Interviewer: How does a small helical binder grip a surface where exposed isoleucines and a tryptophan lie among lysines and aspartates? This site on the bacterial ribonuclease VapC poses that problem.

The target sequence is: MGLLLDSDVIIDHLNNKSDYLSSIVSISKEDLFISIINWSEIMYGIRKSKSPIKATKQFTSFIIDLDIKIFELDLKVADKFIDIKIDLEKKGTRLEDFDLIIASTAIVNNLTLITKNVKHFSRIPDIQIYPKITS

The starting minibinder is: MTLLEQIQALLDAFERVEDPDEFEGYIGEIGFLTVAAHVENAGSPRVYAQLKAALRRLDRLTKRQFARARRRAGLNN

Here is the predicted structure of the unmutated complex.
Amino acid sequence: MGLLLDSDVIIDHLNNKSDYLSSIVSISKEDLFISIINWSEIMYGIRKSKSPIKATKQFTSFIIDLDIKIFELDLKVADKFIDIKIDLEKKGTRLEDFDLIIASTAIVNNLTLITKNVKHFSRIPDIQIYPKITS
Amino acid sequence: MTLLEQIQALLDAFERVEDPDEFEGYIGEIGFLTVAAHVENAGSPRVYAQLKAALRRLDRLTKRQFARARRRAGLNN
């Protein structure tokens, strides 16, 4: 069991805009994960920022100090992404491909997603979103 | 060369570099390889400890190298 951290939650944490992630980590004993998509999105913003040196050090330290593990895009995740994308197209729902890959990573690996975009991700079947109500 | 050996070699090179225009490149590459080594060696407490030590050294070198560059440029804070 584990928590998959969406980019928006991490960005707010690194920018000192919220204690939300810190509060979850202090309570939870769950392993922490990100998708390779989350890493890519955050690094893209860092490289375009006014202070890329400081931001790179902050993000790298965040990953290492919290022992965050990174899921790469493999065939199982890609296969799930395709199924979800087709299903949502049949329903007339449009979500960005990066969000679908993040969701597929969570589903394939039985992770609970932590995101500020709860309503957005809730449209995806089989996803678990924090807070998880079962115990 | 292992990723850890590459990280150490880059840290050693960063310690010797004098051109401030190169600092960002070293910091970025060391950071990337640290994350890559973390992914490759998930579940190894020994490697995890080595990566944390590498990041502490990177932080010290970053502060020292930028301070040295400011003094050479005649910039005082």

Designer: Covering hydrophobic groups is generally favorable, while burying an unpaired charge is costly. The binder meets this mixed surface with its second and third helices. Every structure and binding outcome here comes from computation, not measurement.

Interviewer: The opening round changes the binder's Arg56 to Lys. Is that worth keeping?

Designer: Not especially; predicted binding barely changes. Neither side chain at this third-helix position makes steady contact with the target. The starting design remains the current lead, and only an improvement replaces it.

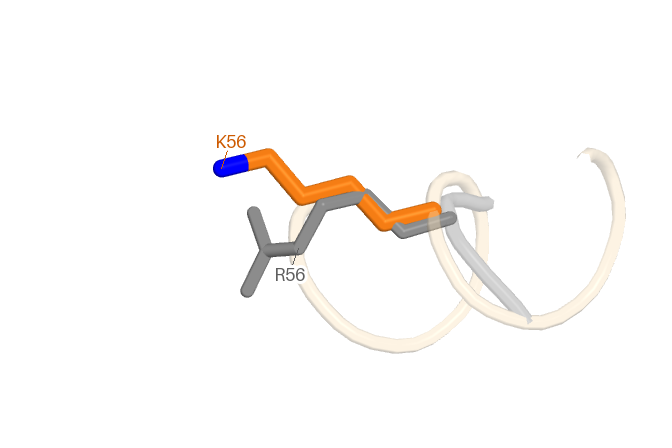
Arg56 to Lys, with the old side chain gray and the new orange; target residues, blue in close-ups, are too distant to appear. Dashes in these pictures mark polar contacts in a single prediction; the text counts only contacts that most of the models share.

Interviewer: With Val35 to Glu and Phe66 to Met, does the binder hold on as well as before?

Designer: No, it is predicted to hold on far less well. In the current lead, Val35 on the second helix meets target Ile63, and Phe66 on the third meets target Ile53. The variant has no reliable placement. A carboxylate against a hydrophobic patch is a plausible cause, but the two effects cannot be separated.

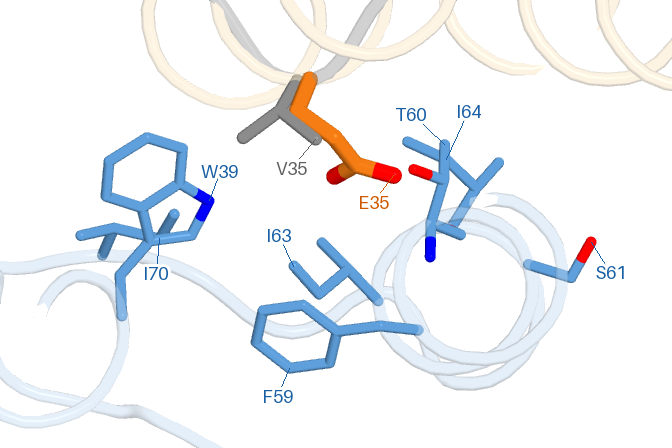
Val35 to Glu, overlaid on the earlier pose near target Trp39, Thr60 and Ile63.

Interviewer: True or false: changing His38 to Val and Asp59 to Tyr leaves binding about equal?

Designer: False; modelled binding is far worse. His38 lies against target Ile64 and Asp67 and hydrogen-bonds to the backbone of target Ile68, while Asp59 forms a salt bridge with target Lys57. Valine's side chain cannot hydrogen-bond and tyrosine lacks the charge, which may explain why no convincing pose emerges.

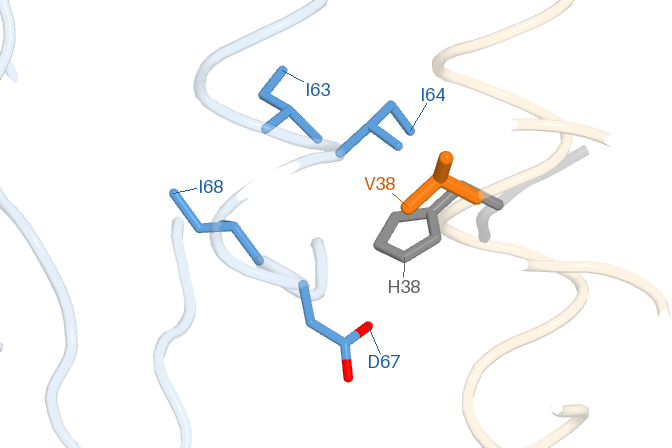
His38 to Val, overlaid on the earlier pose near target Ile64, Asp67 and Ile68.

Interviewer: Would Glu24 to Arg with Asp59 to His make a stronger or weaker candidate?

Designer: Weaker, the prediction suggests. Glu24, on the second helix, rests against target Ile53, and Asp59 pairs with target Lys57. Removing both acids may make the binder less suited to that lysine's neighborhood, though the new contacts are uncertain.

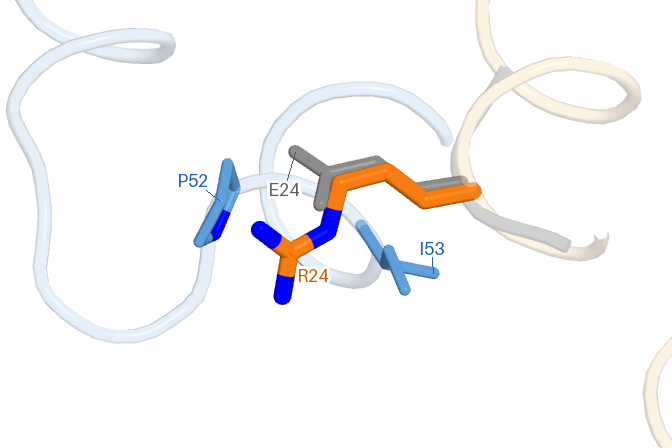
Glu24 to Arg beside target Pro52 and Ile53.

Interviewer: Would Phe32 to Lys and Val35 to Arg hurt how the binder sticks?

Designer: Yes, they are predicted to hurt badly. Phe32 and Val35 cover target Trp39 and Ile63, respectively. Long, charged side chains probably make poor partners for those nonpolar groups, and the variant cannot be placed with confidence.

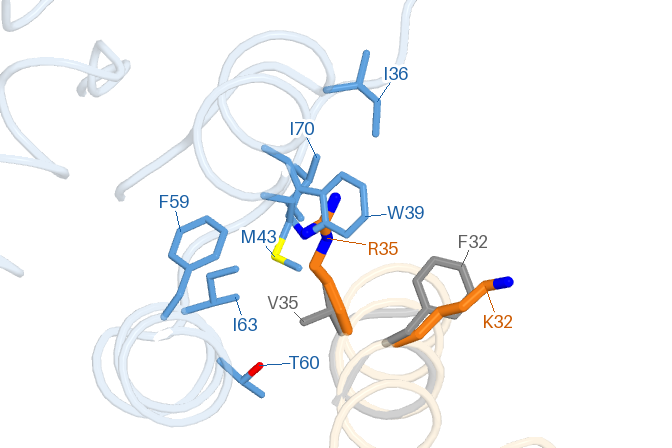
Phe32 to Lys and Val35 to Arg, overlaid on the earlier pose near target Trp39 and Ile63.

Interviewer: Is His38 to Tyr, by itself, worth adopting?

Designer: No, predicted binding declines sharply, and the pose becomes uncertain. Tyrosine is also a ring that can hydrogen-bond, but its hydroxyl reaches farther than histidine's nitrogens. It probably cannot meet the backbone of target Ile68 from the same position.

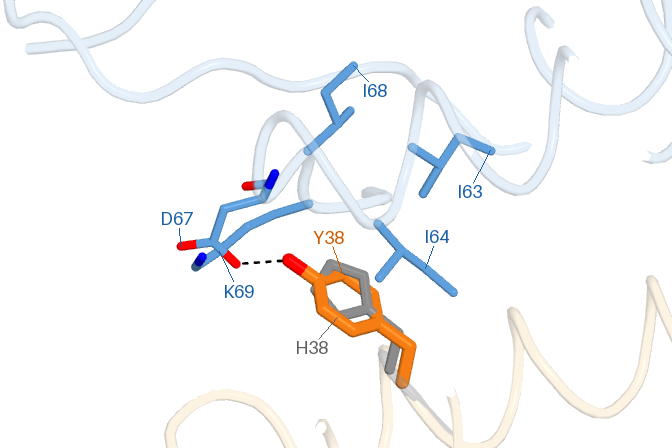
His38 to Tyr near target Ile64, Asp67 and Ile68.

Interviewer: Does the binder hold on as well with Phe32 to Val and Val35 to Leu?

Designer: No, it is expected to hold on less well. One edit removes the ring against target Trp39, and the other adds bulk by target Ile63. Both replacements are hydrophobic, so shape seems to matter too, although there is no dependable pose to show how.

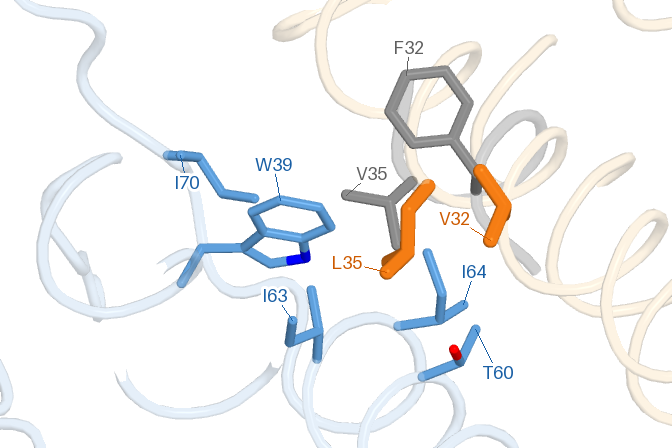
Phe32 to Val and Val35 to Leu near target Trp39, Ile63 and Ile70.

Interviewer: The claim this round is that Glu24 to Lys binds about as well as the current lead. True or false?

Designer: False; computed binding is worse. Glu24 touches target Ile53 without forming a salt bridge, and the variant's placement is unclear, so contacts alone do not explain this. A positive charge may be unwelcome near the target's lysines.

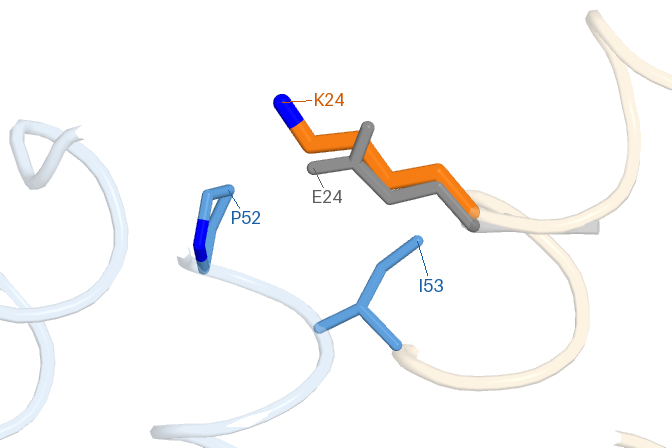
Glu24 to Lys beside target Pro52 and Ile53.

Interviewer: Stronger or weaker with Val39 to Leu and Leu55 to Tyr?

Designer: Much weaker, by prediction. Val39 on the second helix sits against target Ile70, and Leu55 on the third against target Thr60 and Ile64. Both replacements are larger and either might crowd the interface, but no trustworthy pose tells us which.

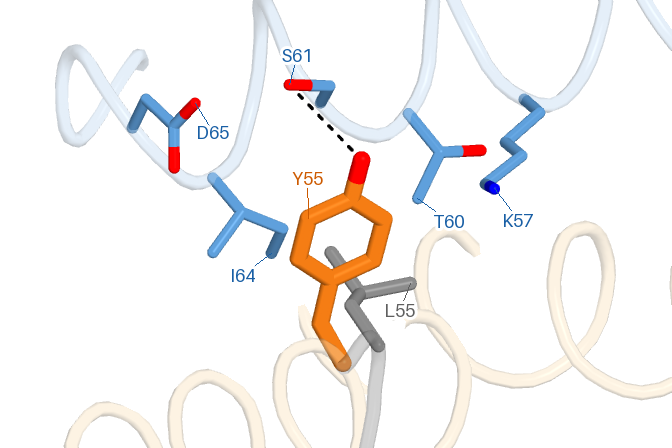
Leu55 to Tyr near target Thr60, Ser61 and Ile64.

Interviewer: Would Asp59 to Leu alone hurt?

Designer: Yes, it is predicted to hurt greatly. Leucine has a similar branched shape but no charge to offer target Lys57, and the binder loses its well-defined placement. That points to the salt bridge as an anchor.

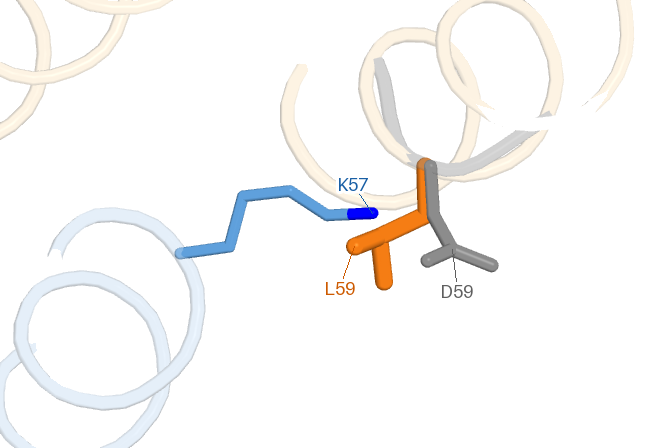
Asp59 to Leu, overlaid on the earlier pose beside target Lys57.

Interviewer: Would Glu24 to Asp and Thr34 to Ile be worth keeping?

Designer: Yes, predicted binding improves, and this becomes the current lead. Asp24 keeps the negative charge and the contact with target Ile53. Ile34 meets target Thr60 and Ile64 as threonine does, but offers more hydrocarbon, which may suit that surface. Binder Val35 gains target Thr60, while binder Leu55 trades it for target Ser61. Neither edit can be credited alone.

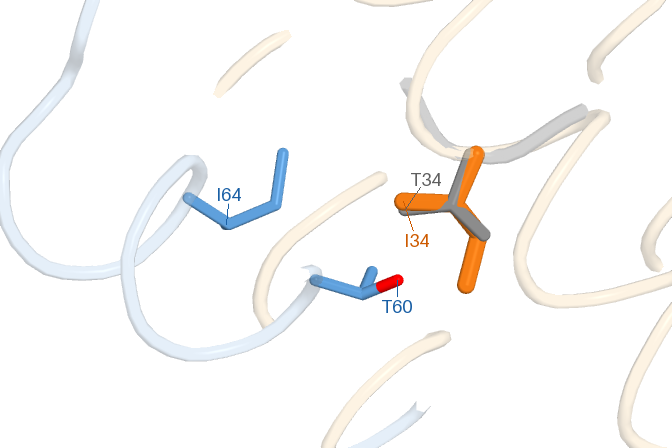
Thr34 to Ile beside target Thr60 and Ile64.

Interviewer: Add Ile27 to Ser and Tyr48 to His. Does it still hold on as well?

Designer: Yes, about as well in the model, so neither edit is carried forward. Ile27 contacts target Ile53 and Lys57, whereas serine only grazes the former. His48 keeps tyrosine's hydrogen bond to the backbone of target Ile64 and its contact with target Asp67, but no longer packs against Ile64. Gains elsewhere, such as binder His38 settling against target Ile68, may compensate.

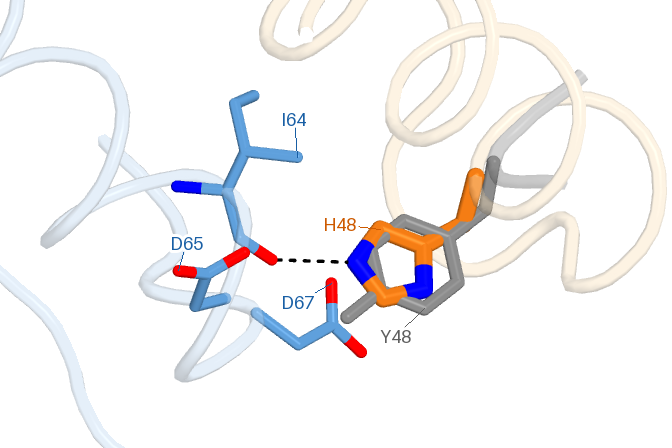
Tyr48 to His near target Ile64, Asp65 and Asp67.

Interviewer: True or false: Gly31 to Leu and the current lead bind about equally?

Designer: False; the variant is predicted to bind far better and becomes the current lead. Gly31, on the second helix, scarcely reaches target Thr60. Leucine spans target Thr56, Lys57 and Thr60, apparently filling a gap against the carbon-rich parts of those polar residues. It also favors a helix more than glycine does. The gain comes despite binder Ile27 losing target Lys57 and binder Ile34 losing target Thr60.

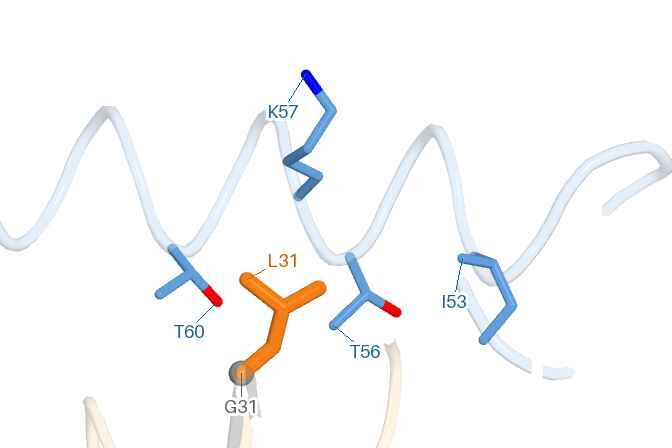
Gly31 to Leu near target Ile53, Thr56, Lys57 and Thr60.

Interviewer: Do Tyr48 to Leu and Leu55 to Met give a stronger or weaker candidate?

Designer: Stronger, according to the prediction, and both join the current lead. Leu48 keeps contact with target Asp67 but gives up the packing and backbone hydrogen bond at target Ile64. Position 55 shifts from target Ser61 and Ile64 to Thr60 and Ser61. Binder Leu51 and Lys52 now cover target Ile64, so the benefit may come from repacking along the third helix.

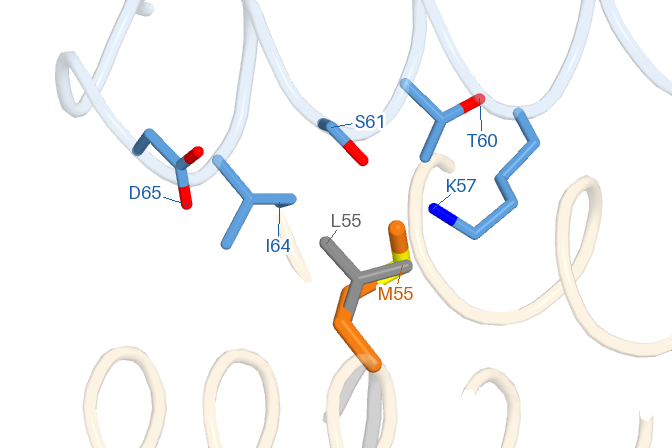
Leu55 to Met near target Thr60, Ser61 and Ile64.

Interviewer: Would Leu48 to Met with Asp59 to Ala hurt?

Designer: Yes, a large loss is predicted, with no reliable pose. Leu48 touches target Asp67, while Asp59 both leans on target Lys57 and pairs with its charge. Losing that pairing fits the earlier rounds, though methionine may contribute.

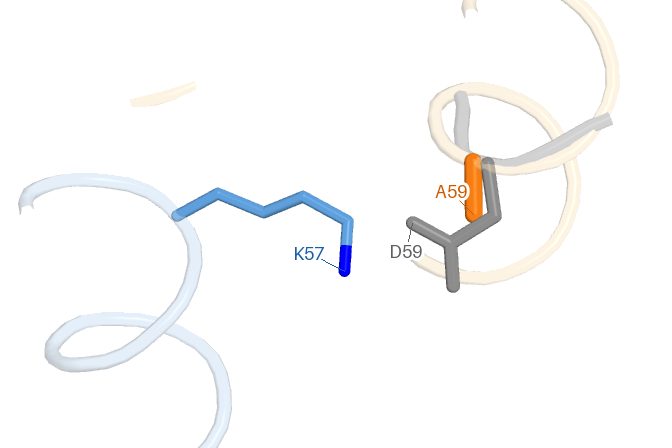
Asp59 to Ala, overlaid on the earlier pose beside target Lys57.

Interviewer: Are Ile34 to Leu and Leu48 to Phe worth adopting?

Designer: No, computed binding declines steeply. Ile34 sits against target Ile64, but Leu34 only brushes it and target Thr60. Phe48 still reaches target Asp67, yet binder His38, Leu51 and Lys52 all lose target Ile64. Together, the edits seem to loosen the cluster around that isoleucine.

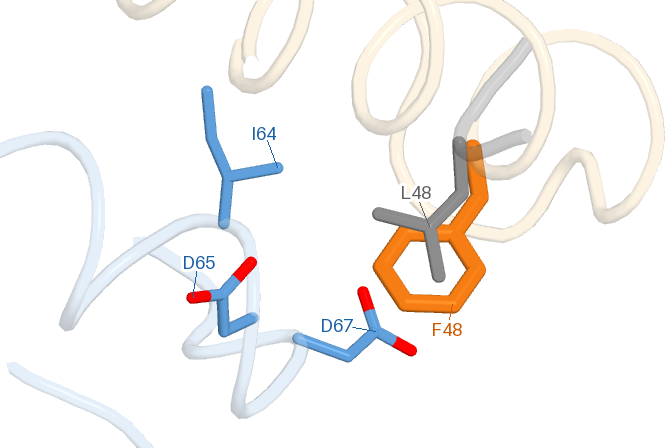
Leu48 to Phe near target Ile64, Asp65 and Asp67.

Interviewer: With Leu31 to Gly and Leu48 to Arg, does it hold on as before?

Designer: No, its predicted hold is far weaker. Arg48 adds a salt bridge to target Asp67 and hydrogen bonds to the backbone of target Ile64 and Asp65. But glycine surrenders leucine's packing on target Thr56, Lys57 and Thr60. Given the earlier effect of Leu31 alone, that loss probably outweighs the new polar contacts.

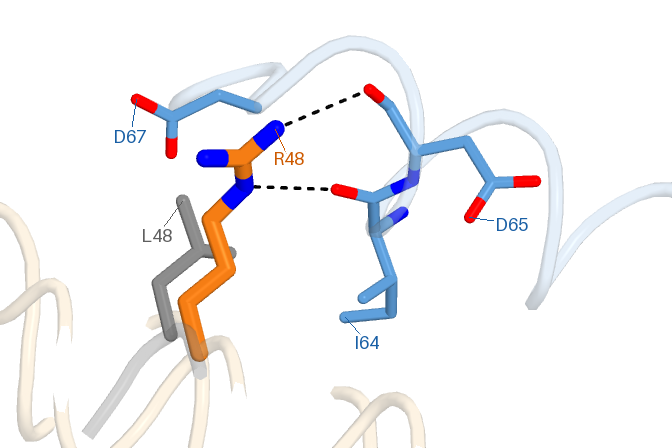
Leu48 to Arg near target Ile64, Asp65 and Asp67.

Interviewer: Stronger or weaker with Asp24 to Gln and Asp59 to Asn?

Designer: Much weaker in the prediction, and the pose changes. Position 24 leaves target Ile53 for Glu96, Asp97 and Phe98, while position 59 leaves target Lys57 for Ile36, Glu72 and Leu73. Both amides find hydrogen bonds, but neutralizing the acids may remove what orients the binder.

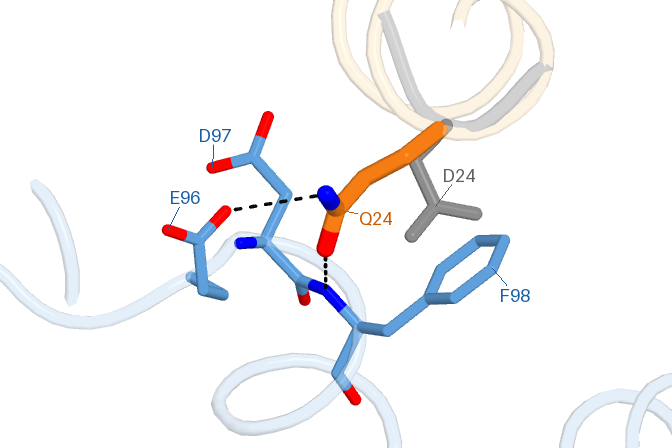
Asp24 to Gln near target Glu96, Asp97 and Phe98, with the old binder overlaid on the new pose.

Interviewer: Which design comes out best overall?

Designer: The one carrying Asp24, Leu31, Ile34, Leu48 and Met55. It is predicted to bind far better than the start, with a confidently modelled interface.

Its sequence is: MTLLEQIQALLDAFERVEDPDEFDGYIGEILFLIVAAHVENAGSPRVLAQLKAAMRRLDRLTKRQFARARRRAGLNN

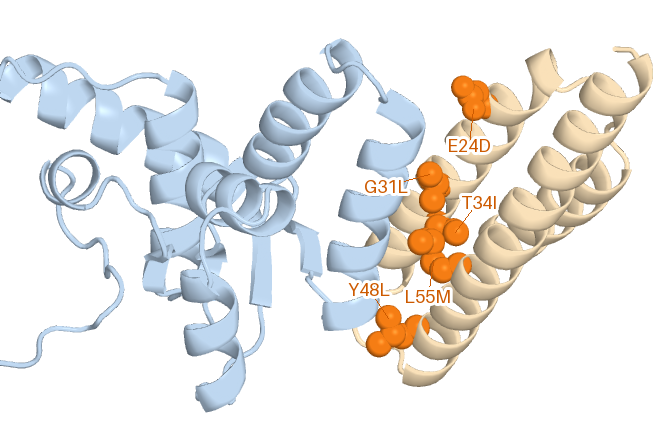
The final complex, with the target pale blue, the binder pale orange and side chains that differ from the start as orange spheres.

Interviewer: So what does this target want from a binder?

Designer: The predictions favor a fitted hydrophobic face between two polar anchors. Single edits support Leu31 against target Thr56, Lys57 and Thr60, His38 at the backbone of target Ile68, and Asp59 paired with target Lys57.

Evidence from paired edits is less direct. It favors aromatic Phe32 on target Trp39, compact valines at binder positions 35 and 39, and Ile34 on target Ile64, with Leu48 and flexible Met55 on the third helix. Binder position 24 does well as an acid.

The predictions argue against a positive charge at 24, glycine at 31, charges at 32 and 35, tyrosine at 38, losing the acid at 59, and combinations that uncover target Ile64.